The target was an OmpR/PhoB-type domain-containing protein from Colwellia.

Target sequence: MLISDKIIIADVEIFPGSREVYCCNRLVTLTGLEFNLLWLLMSDFPQLVTRESIAEHIFKRSLVESNRSINMHISAIRKKLLVNTDKSRIKTFRGEGYVF

Starting antibody Fv, numbered sequentially along each chain: VH: QITLKESGPTLVKPTQTLTLTCTVSGFSLIFYAVHWIRQPPGKALEWLGVIRVFGTKAYNAAFMSRLTITKDNSKNQVVLTMNNMDPVDTATYYCARNALSYSALDYWGQGTLVTVSS VL: DIQMTQSPSSLSASVGDRVTITCKASQDVKNALAWYQQKPGKAPKLLIYDATSRQTGVPDRFSGSGYGTDFTFTISSLQPEDIATYFCQQDNYAELTFGQGTKLEIK

Structure prediction before any mutation:
């Protein structure tokens, strides 16, 4: 994989190789788990990513054990992306999951 | 430099389970999704399924009940398991890499012919 | 489920001819359409992605056009090495679907 390879959806760019995210051409600093969760959502775009899938693939735990962590990480990603834009990029399907 | 190679049995008896391994080199399964596709002799390509970066999967509905795709990122291997093989499943089986930024298969393995016969 | 219909199913042309192959989707696929070349006994090779974009290393005589449901693949000046079967492919983010193929022969 080239370091310059990226996924672009709207004003968000994610670079899996360098583990960087830009929103509106400004660097967004994410934790390791926040980055992986955003990457999952963007790589599966426009599919809904279920809470079960996030628990299994990001947190490596059961959904019951992961519920609070999922909520906290989604909230953190939303806040960090909104710094540079007035548009929410992650849509919640209550009780089911998320769509980027 | 980027390669995919299918390996496994070339002859399988009806009702048996087929297991094929796709070994990749020159890229990491951490970053790229891999698909399985087959082509019966003289016929069109049929998509079987995909395993994505984080292990999420999708399968062709026609094969969904008999098909499992798994991977091991550290071994650079993607494994196709297909149960209850039938002579109509005779085909060349390919694995192929999904491009990172667009929805197309940018690198393919050479394929392996699997014959299902008694 | 999206059906992909290619026309023609086979085609014979002379070296230097302009060759045109069409692909119709049963539903709007926007620009999510790719074209592949498959030579006998070989795996398919990606030529065109996103309906119009040429893959790296693909000669410029190969081109694609279209959006929505109607797509065209063109070889501007046929070469002897272009003998192959050509496939279109769409991705509706749930499944991939391939056209039935167009076999291209040299007269």
């Amino acid at each position: 994989m080239l370091i310059s390879d990226k996924i672009i959806i709207a004003d968000v760019e994610i670079f899996p190789g360098s583990r960087e995210v830009y929103c509106c051409n400004r660097l967004v600093t994410l934790t390791g788990l926040e980055f992986n969760l955003l990457w999952l959502l963007m790589s599966d775009f426009p599919q809904l990513v279920t809470r079960e899938s996030i628990a299994e693939h990001i947190f490596k735990r059961s959904l019951v054990e992961s519920n609070r962590s999922i909520n906290m990480h989604i909230s953190a990603i939303r806040k960090k992306l909104l710094v540079n834009t007035d548009k929410s990029r992650i849509k919640t399907f209550r009780g089911e999951g998320y769509v980027f | 430099q980027i390669t995919l190679k299918e390996s496994g049995p070339t002859l399988v008896k009806p009702t048996q389970t087929l297991t094929l391994t796709c070994t990749v080199s020159g890229f990491s399964l951490i970053f790229y999704a891999v698909h399985w596709i087959r082509q019966p002799p003289g016929k069109a390509l049929e998509w079987l399924g995909v395993i994505r970066v984080f292990g999420t999967k999708a399968y062709n509905a026609a094969f969904m009940s008999r098909l499992t795709i798994t991977k091991d990122n550290s071994k650079n291997q993607v494994v196709l398991t297909m149960n209850n093989m039938d002579p109509v499943d005779t085909a060349t089986y390919y694995c192929a890499r999904n491009a990172l930024s667009y929805s197309a298969l940018d690198y393919w393995g050479q394929g392996t012919l699997v014959t299902v016969s008694s | 489920d999206i059906q992909m219909t290619q026309s023609p199913s086979s085609l014979s042309a002379s070296v230097g001819d302009r060759v045109t192959i069409t692909c119709k989707a049963s539903q709007d696929v926007k620009n999510a359409l790719a074209w592949y070349q498959q030579k006998p006994g070989k795996a398919p090779k990606l030529l065109i992605y996103d309906a119009t974009s040429r893959q790296t290393g693909v000669p410029d005589r190969f081109s694609g056009s279209g959006y929505g449901t109607d797509f065209t693949f063109t070889i501007s000046s046929l070469q002897p090495e272009d003998i192959a079967t050509y496939f279109c492919q769409q991705d509706n983010y749930a499944e991939l679907t391939f056209g039935q193929g167009t076999k291209l022969e040299i007269k």

Nothing was measured in the laboratory; all structures and outcomes were computed predictions.

The first mutant carried VH p.Phe31Leu in CDR-H1, where the phenylalanine lay against target Met1, Pro16 and Trp39. Modelling indicated impaired binding, and the starting design remained the parent sequence. The mutant could not be placed reliably, so its contacts were unknown, but leucine may have been too small to span those three residues.

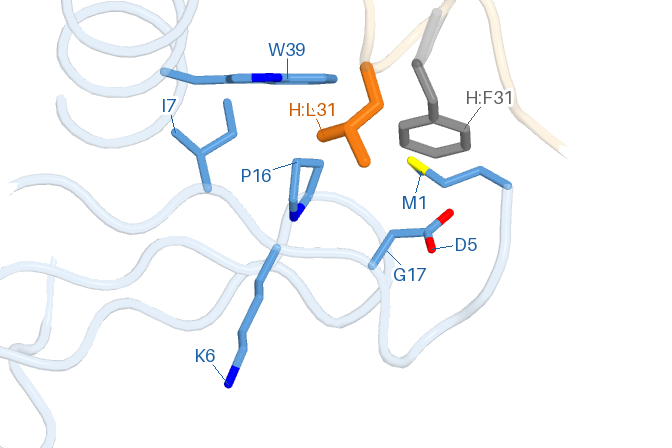
VH p.Phe31Leu (old side chain gray, new orange) is shown with target residues in blue, including Met1, Pro16 and Trp39. Dashes in these pictures mark polar contacts in a single prediction; the description keeps to bonds found in a majority of the models.

VH p.Ser103Gln replaced a CDR-H3 serine that had no consistent contact with the target. Versus the parent sequence, this mutant was predicted to be the stronger binder, and it was carried forward. Glutamine offers longer reach for hydrogen bonding, but it too lacked a stable partner, so the contacts did not explain the gain.

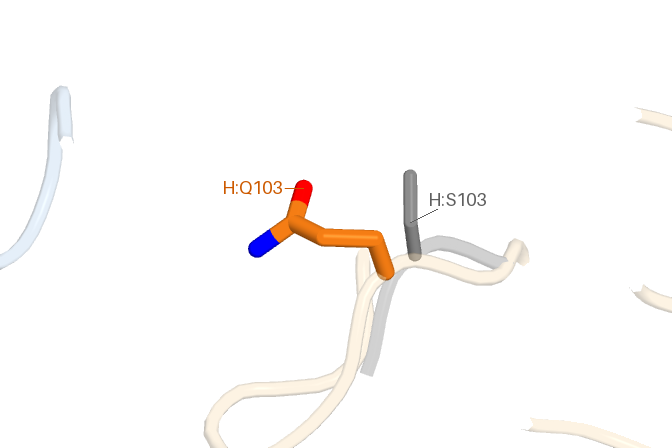
VH p.Ser103Gln is shown with no target residue near enough to draw.

VL p.Asp91Gly removed a CDR-L3 carboxylate that did not steadily engage the target. On evaluation, the mutation greatly helped predicted binding and joined the parent sequence. Gly91 only grazed target Pro46, but the VH contacts rearranged: Arg52 met target Gln47, Val53 met target Ser43, and the Lys57 backbone hydrogen-bonded to target Gln47. Packing was lost between VH Tyr32 and target Met1, and between VH Phe54 and target Asn36. The benefit was probably indirect, with the loss of bulk or charge letting neighbouring loops settle.

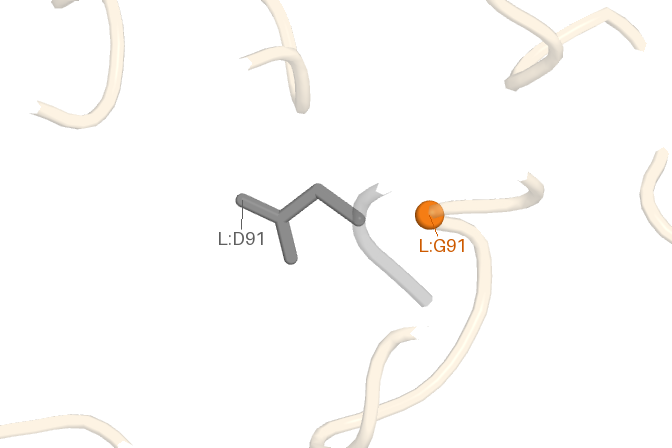
VL p.Asp91Gly is shown with no target residue within drawing distance.

VL p.Ala94Ile enlarged a CDR-L3 alanine that rested against target Gln47. With this mutation, the modelled antibody appeared to bind less tightly, and alanine was kept. Isoleucine still touched only Gln47, suggesting that branched hydrophobic bulk was poorly accommodated beside that polar residue.

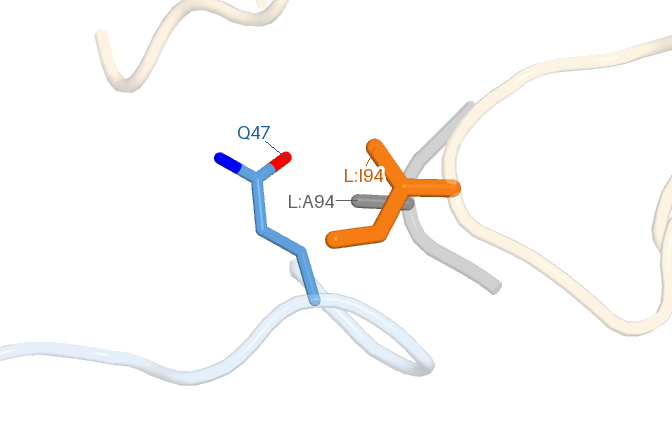
VL p.Ala94Ile is shown with target Gln47.

VH p.Thr56Asn altered a CDR-H2 threonine that touched and hydrogen-bonded to target Asp44. The prediction flagged this mutant as probably tighter, and it became the parent sequence. Asparagine kept the hydrogen bond and reached target His57. Within VH, Arg52 gained a salt bridge to target Asp44, Gln103 bonded to the backbone of target Ser43, and Phe54 regained target Asn36. VH Arg52, Val53 and Phe54 ceased packing against target Gln47, Ser43 and His57, respectively. The longer amide plausibly allowed a better polar network around Asp44.

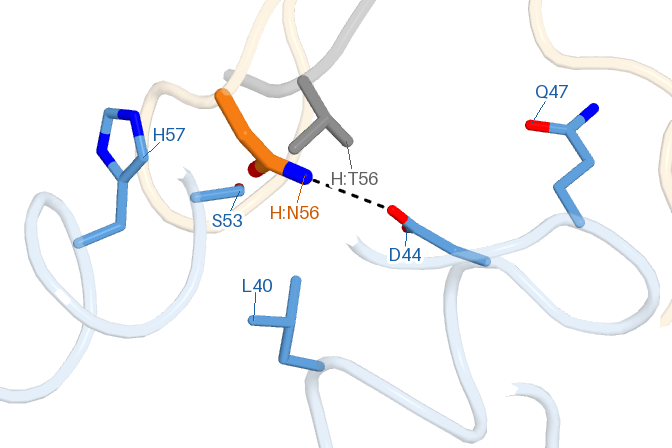
VH p.Thr56Asn is shown with target Leu40, Asp44, Gln47, Ser53 and His57.

VH p.Phe54Gln replaced a CDR-H2 residue whose ring nestled among target Asn36, Trp39, Leu40 and Ile58 while its backbone hydrogen-bonded to target His57. The model reported severely impaired binding, and the mutation was discarded. No dependable binding geometry emerged; a polar amide was presumably a poor match for this largely hydrophobic patch.

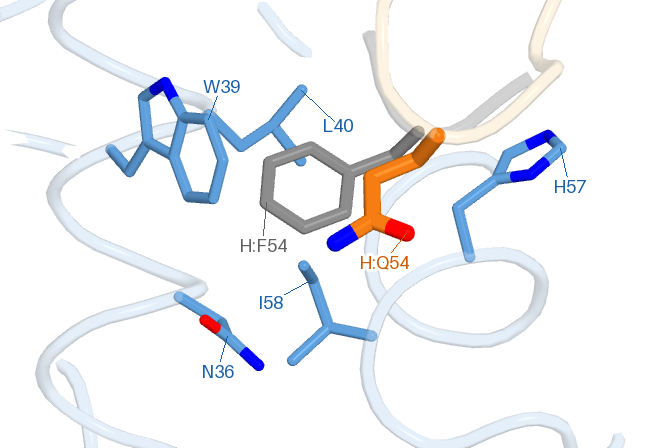
VH p.Phe54Gln is overlaid on the parent pose, with target Asn36, Trp39, Leu40, His57 and Ile58.

VH p.Ser101Trp changed a CDR-H3 serine that hydrogen-bonded to the backbone of target Ile8. Against the parent sequence, the mutant was computed to be the weaker binder, and serine stayed. Tryptophan leaned on target Ile7 but lacked the hydrogen bond, a loss that the hydrophobic contact apparently did not offset.

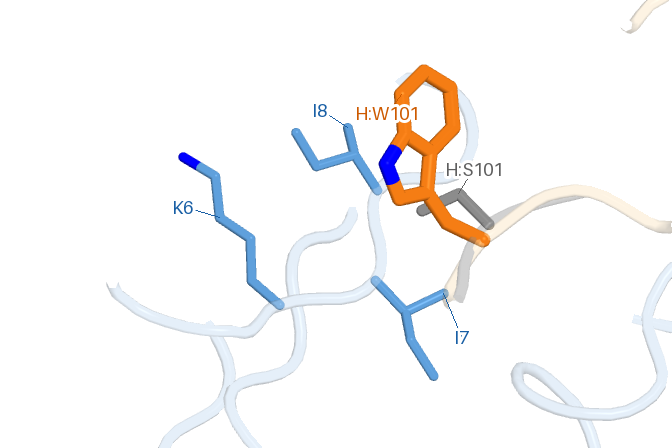
VH p.Ser101Trp is shown with target Lys6, Ile7 and Ile8.

VH p.Tyr32Thr shortened a CDR-H1 residue that hydrogen-bonded to target Asp5. When evaluated, it neither helped nor hurt predicted binding and was not retained. Threonine made no persistent contact, and VH Leu100 lost its packing against target Ile7, suggesting that neither lost interaction was essential.

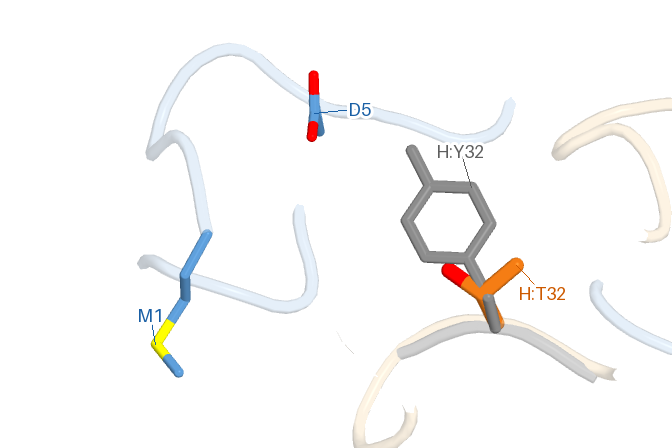
VH p.Tyr32Thr is shown with target Met1 and Asp5.

VH p.Tyr32Arg put a positive charge in place of the same tyrosine, the partner of target Asp5. With arginine, the antibody was expected to bind about as tightly, and the parent sequence stood. A salt bridge to Asp5 formed, but its value may have been cancelled by the cost of desolvating the charges and ordering a flexible side chain.

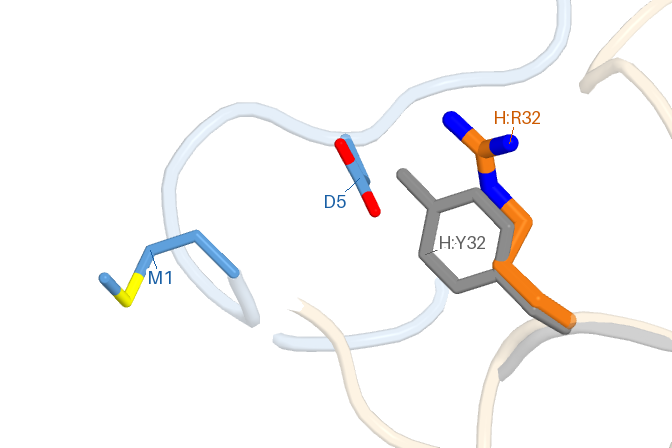
VH p.Tyr32Arg is shown with target Met1 and Asp5.

VH p.Phe27Leu exchanged a CDR-H1 ring that only brushed target Met1. Its predicted binding was flagged as probably indistinguishable from that of the parent sequence, which was kept. Leucine had no lasting target contact, so the original one probably contributed little.

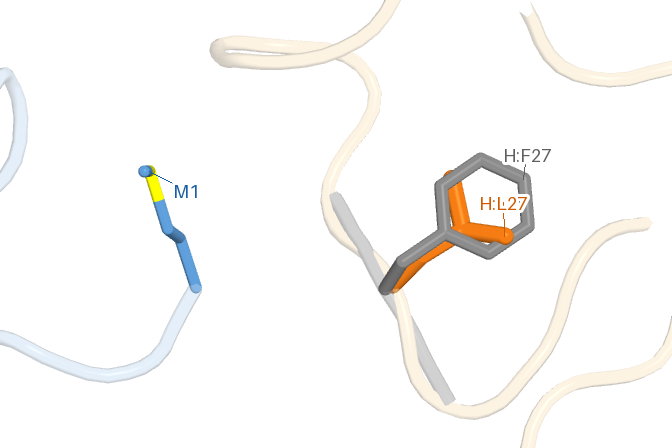
VH p.Phe27Leu is shown with target Met1.

VL p.Leu96Trp enlarged a CDR-L3 leucine in marginal contact with target Gln47. Modelling returned essentially unaltered binding, and the mutation was not adopted. Tryptophan likewise only skimmed Gln47. VH Leu100 gained target Met1, while VH Tyr32 and Ser101 lost their hydrogen bonds and VH Gln103 lost packing against target Phe45. The contacts did not make clear why these changes balanced.

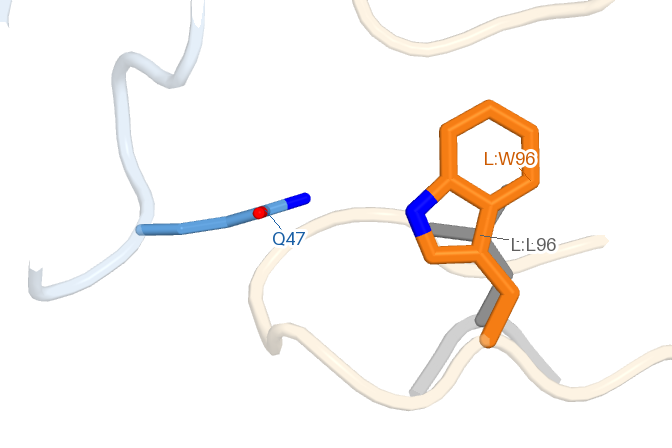
VL p.Leu96Trp is shown with target Gln47.

VH p.Ile30Trp replaced a CDR-H1 isoleucine lying at the fringe of target Trp39. Relative to the parent sequence, the mutant was predicted to be an about equally good binder and was set aside. The indole engaged Trp39 no more closely, probably because this position was too peripheral for aromatic stacking.

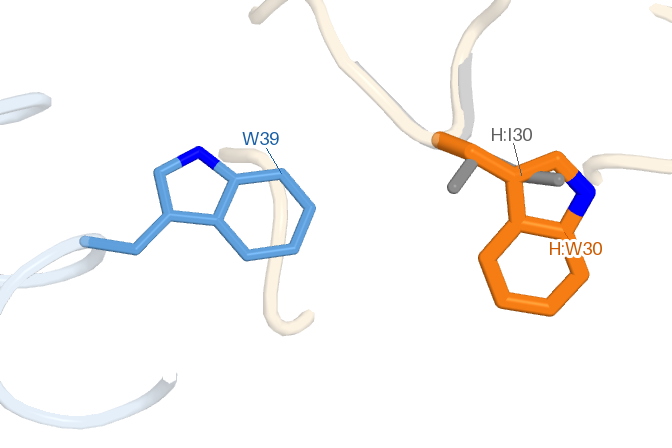
VH p.Ile30Trp is shown with target Trp39.

VH p.Phe54Leu substituted an aliphatic side chain for the ring seated among target Asn36, Trp39, Leu40 and Ile58. Evaluation showed that it badly hurt predicted binding, and phenylalanine was retained. The antibody shifted to a different pose, in which Leu54 met target Leu27. Hydrophobicity alone thus seemed insufficient to hold the original site without the ring's size and flat shape.

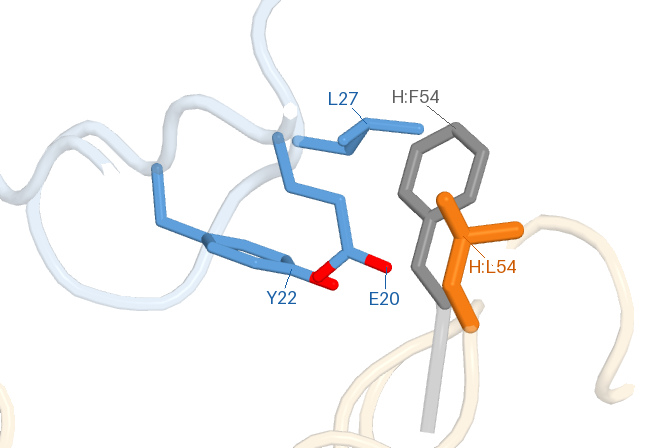
VH p.Phe54Leu is shown with the parent overlaid on the mutant pose, beside target Glu20, Tyr22 and Leu27.

VH p.Phe54Tyr added a hydroxyl to that same ring, which contacted target Asn36, Trp39, Leu40 and Ile58. With tyrosine, the modelled antibody appeared to bind far less tightly, and the mutation was dropped. All four packing partners remained, and new hydrogen bonds reached the side chain and backbone of Asn36, although VH Tyr32 lost its bond to target Asp5. These contacts did not explain so large a decline; burying the hydroxyl may have cost more than its bonds returned.

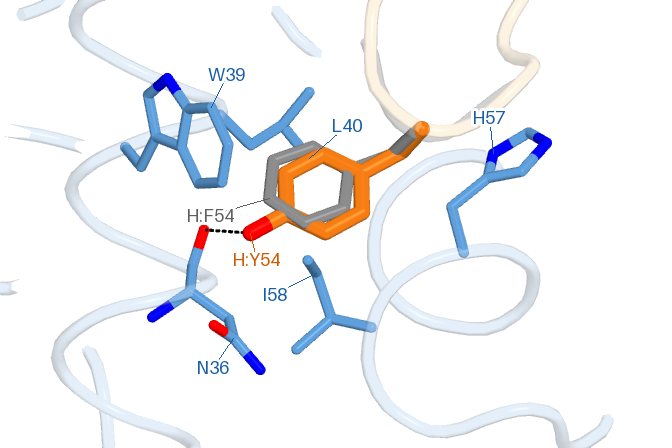
VH p.Phe54Tyr is shown with target Asn36, Trp39, Leu40, His57 and Ile58.

VH p.Ser28Pro changed a CDR-H1 serine in glancing contact with target Met1. The prediction marked the mutant as probably no different in binding, and serine was kept. Proline found no steady partner, and this edge of the loop seemingly tolerated its backbone constraint.

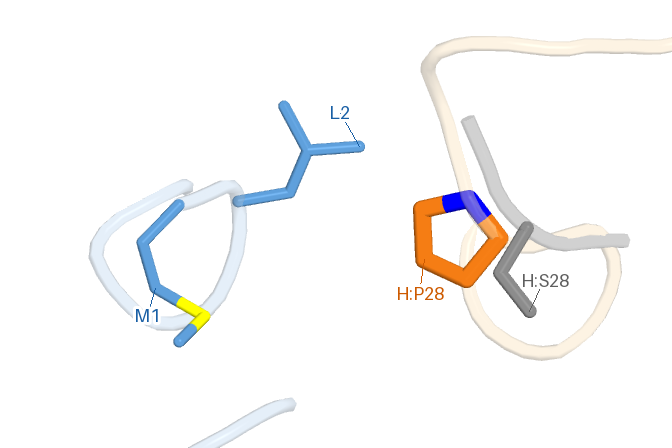
VH p.Ser28Pro is shown with target Met1 and Leu2.

VH p.Ile30Val trimmed one carbon from the isoleucine that lightly touched target Trp39. Model output indicated essentially unchanged binding, so the parent sequence was retained. Valine made the same faint contact, and together with the tryptophan mutant this suggested that size mattered little here.

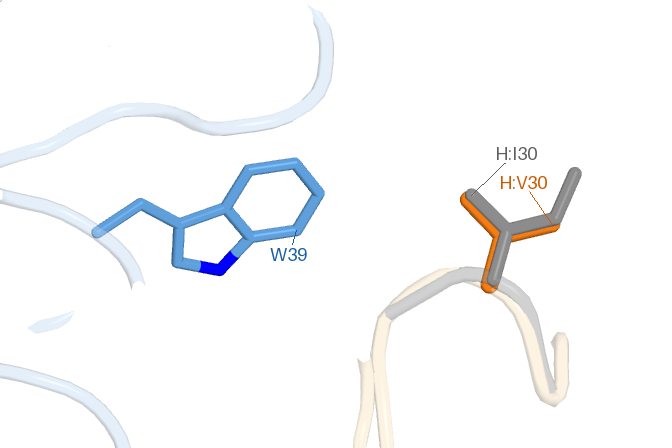
VH p.Ile30Val is shown with target Trp39.

The best design of the series combined VH p.Thr56Asn, VH p.Ser103Gln and VL p.Asp91Gly. Its interface was modelled with confidence, and its predicted binding ranked far above that of the starting design.

Final sequence: VH: QITLKESGPTLVKPTQTLTLTCTVSGFSLIFYAVHWIRQPPGKALEWLGVIRVFGNKAYNAAFMSRLTITKDNSKNQVVLTMNNMDPVDTATYYCARNALSYQALDYWGQGTLVTVSS VL: DIQMTQSPSSLSASVGDRVTITCKASQDVKNALAWYQQKPGKAPKLLIYDATSRQTGVPDRFSGSGYGTDFTFTISSLQPEDIATYFCQQGNYAELTFGQGTKLEIK

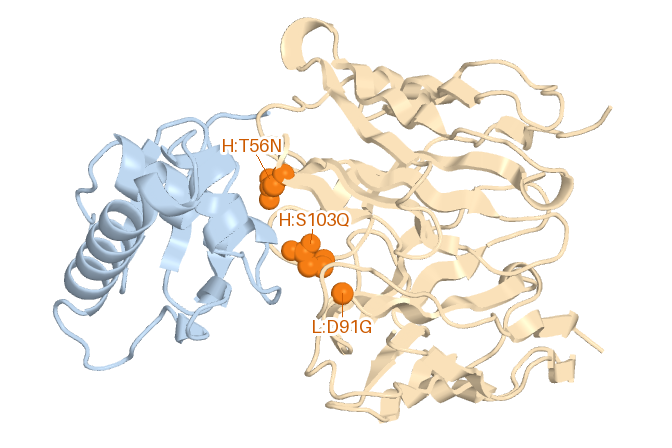
The final complex is shown with the target pale blue, the antibody pale orange and the mutated side chains as orange spheres.

Overall, the predictions favored two phenylalanines around target Trp39: VH Phe54, which also met target Asn36, Leu40 and Ile58, and VH Phe31, which also covered target Met1, Pro16 and Gly17. VH Val53 added packing against Trp39. Beside this hydrophobic core they favored polar side chains, with VH Arg52 and Asn56 engaging target Asp44, and VH Gln103 bonding to the backbone of target Ser43 and Phe45 in the final model. Small residues were preferred at VL 91 and 94, near the backbone hydrogen bonds from VL Gly91 and Tyr93 to target Gln47, and serine at VH 101 suited the backbone of target Ile8.

The substitutions tried at VH 27, 28, 30 and 32 and at VL 96 made little predicted difference. The predictions disfavored aspartate at VL 91, added bulk at VL 94 or VH 101, leucine at VH 31 and, emphatically, replacement of VH Phe54, whether by glutamine, leucine or even tyrosine.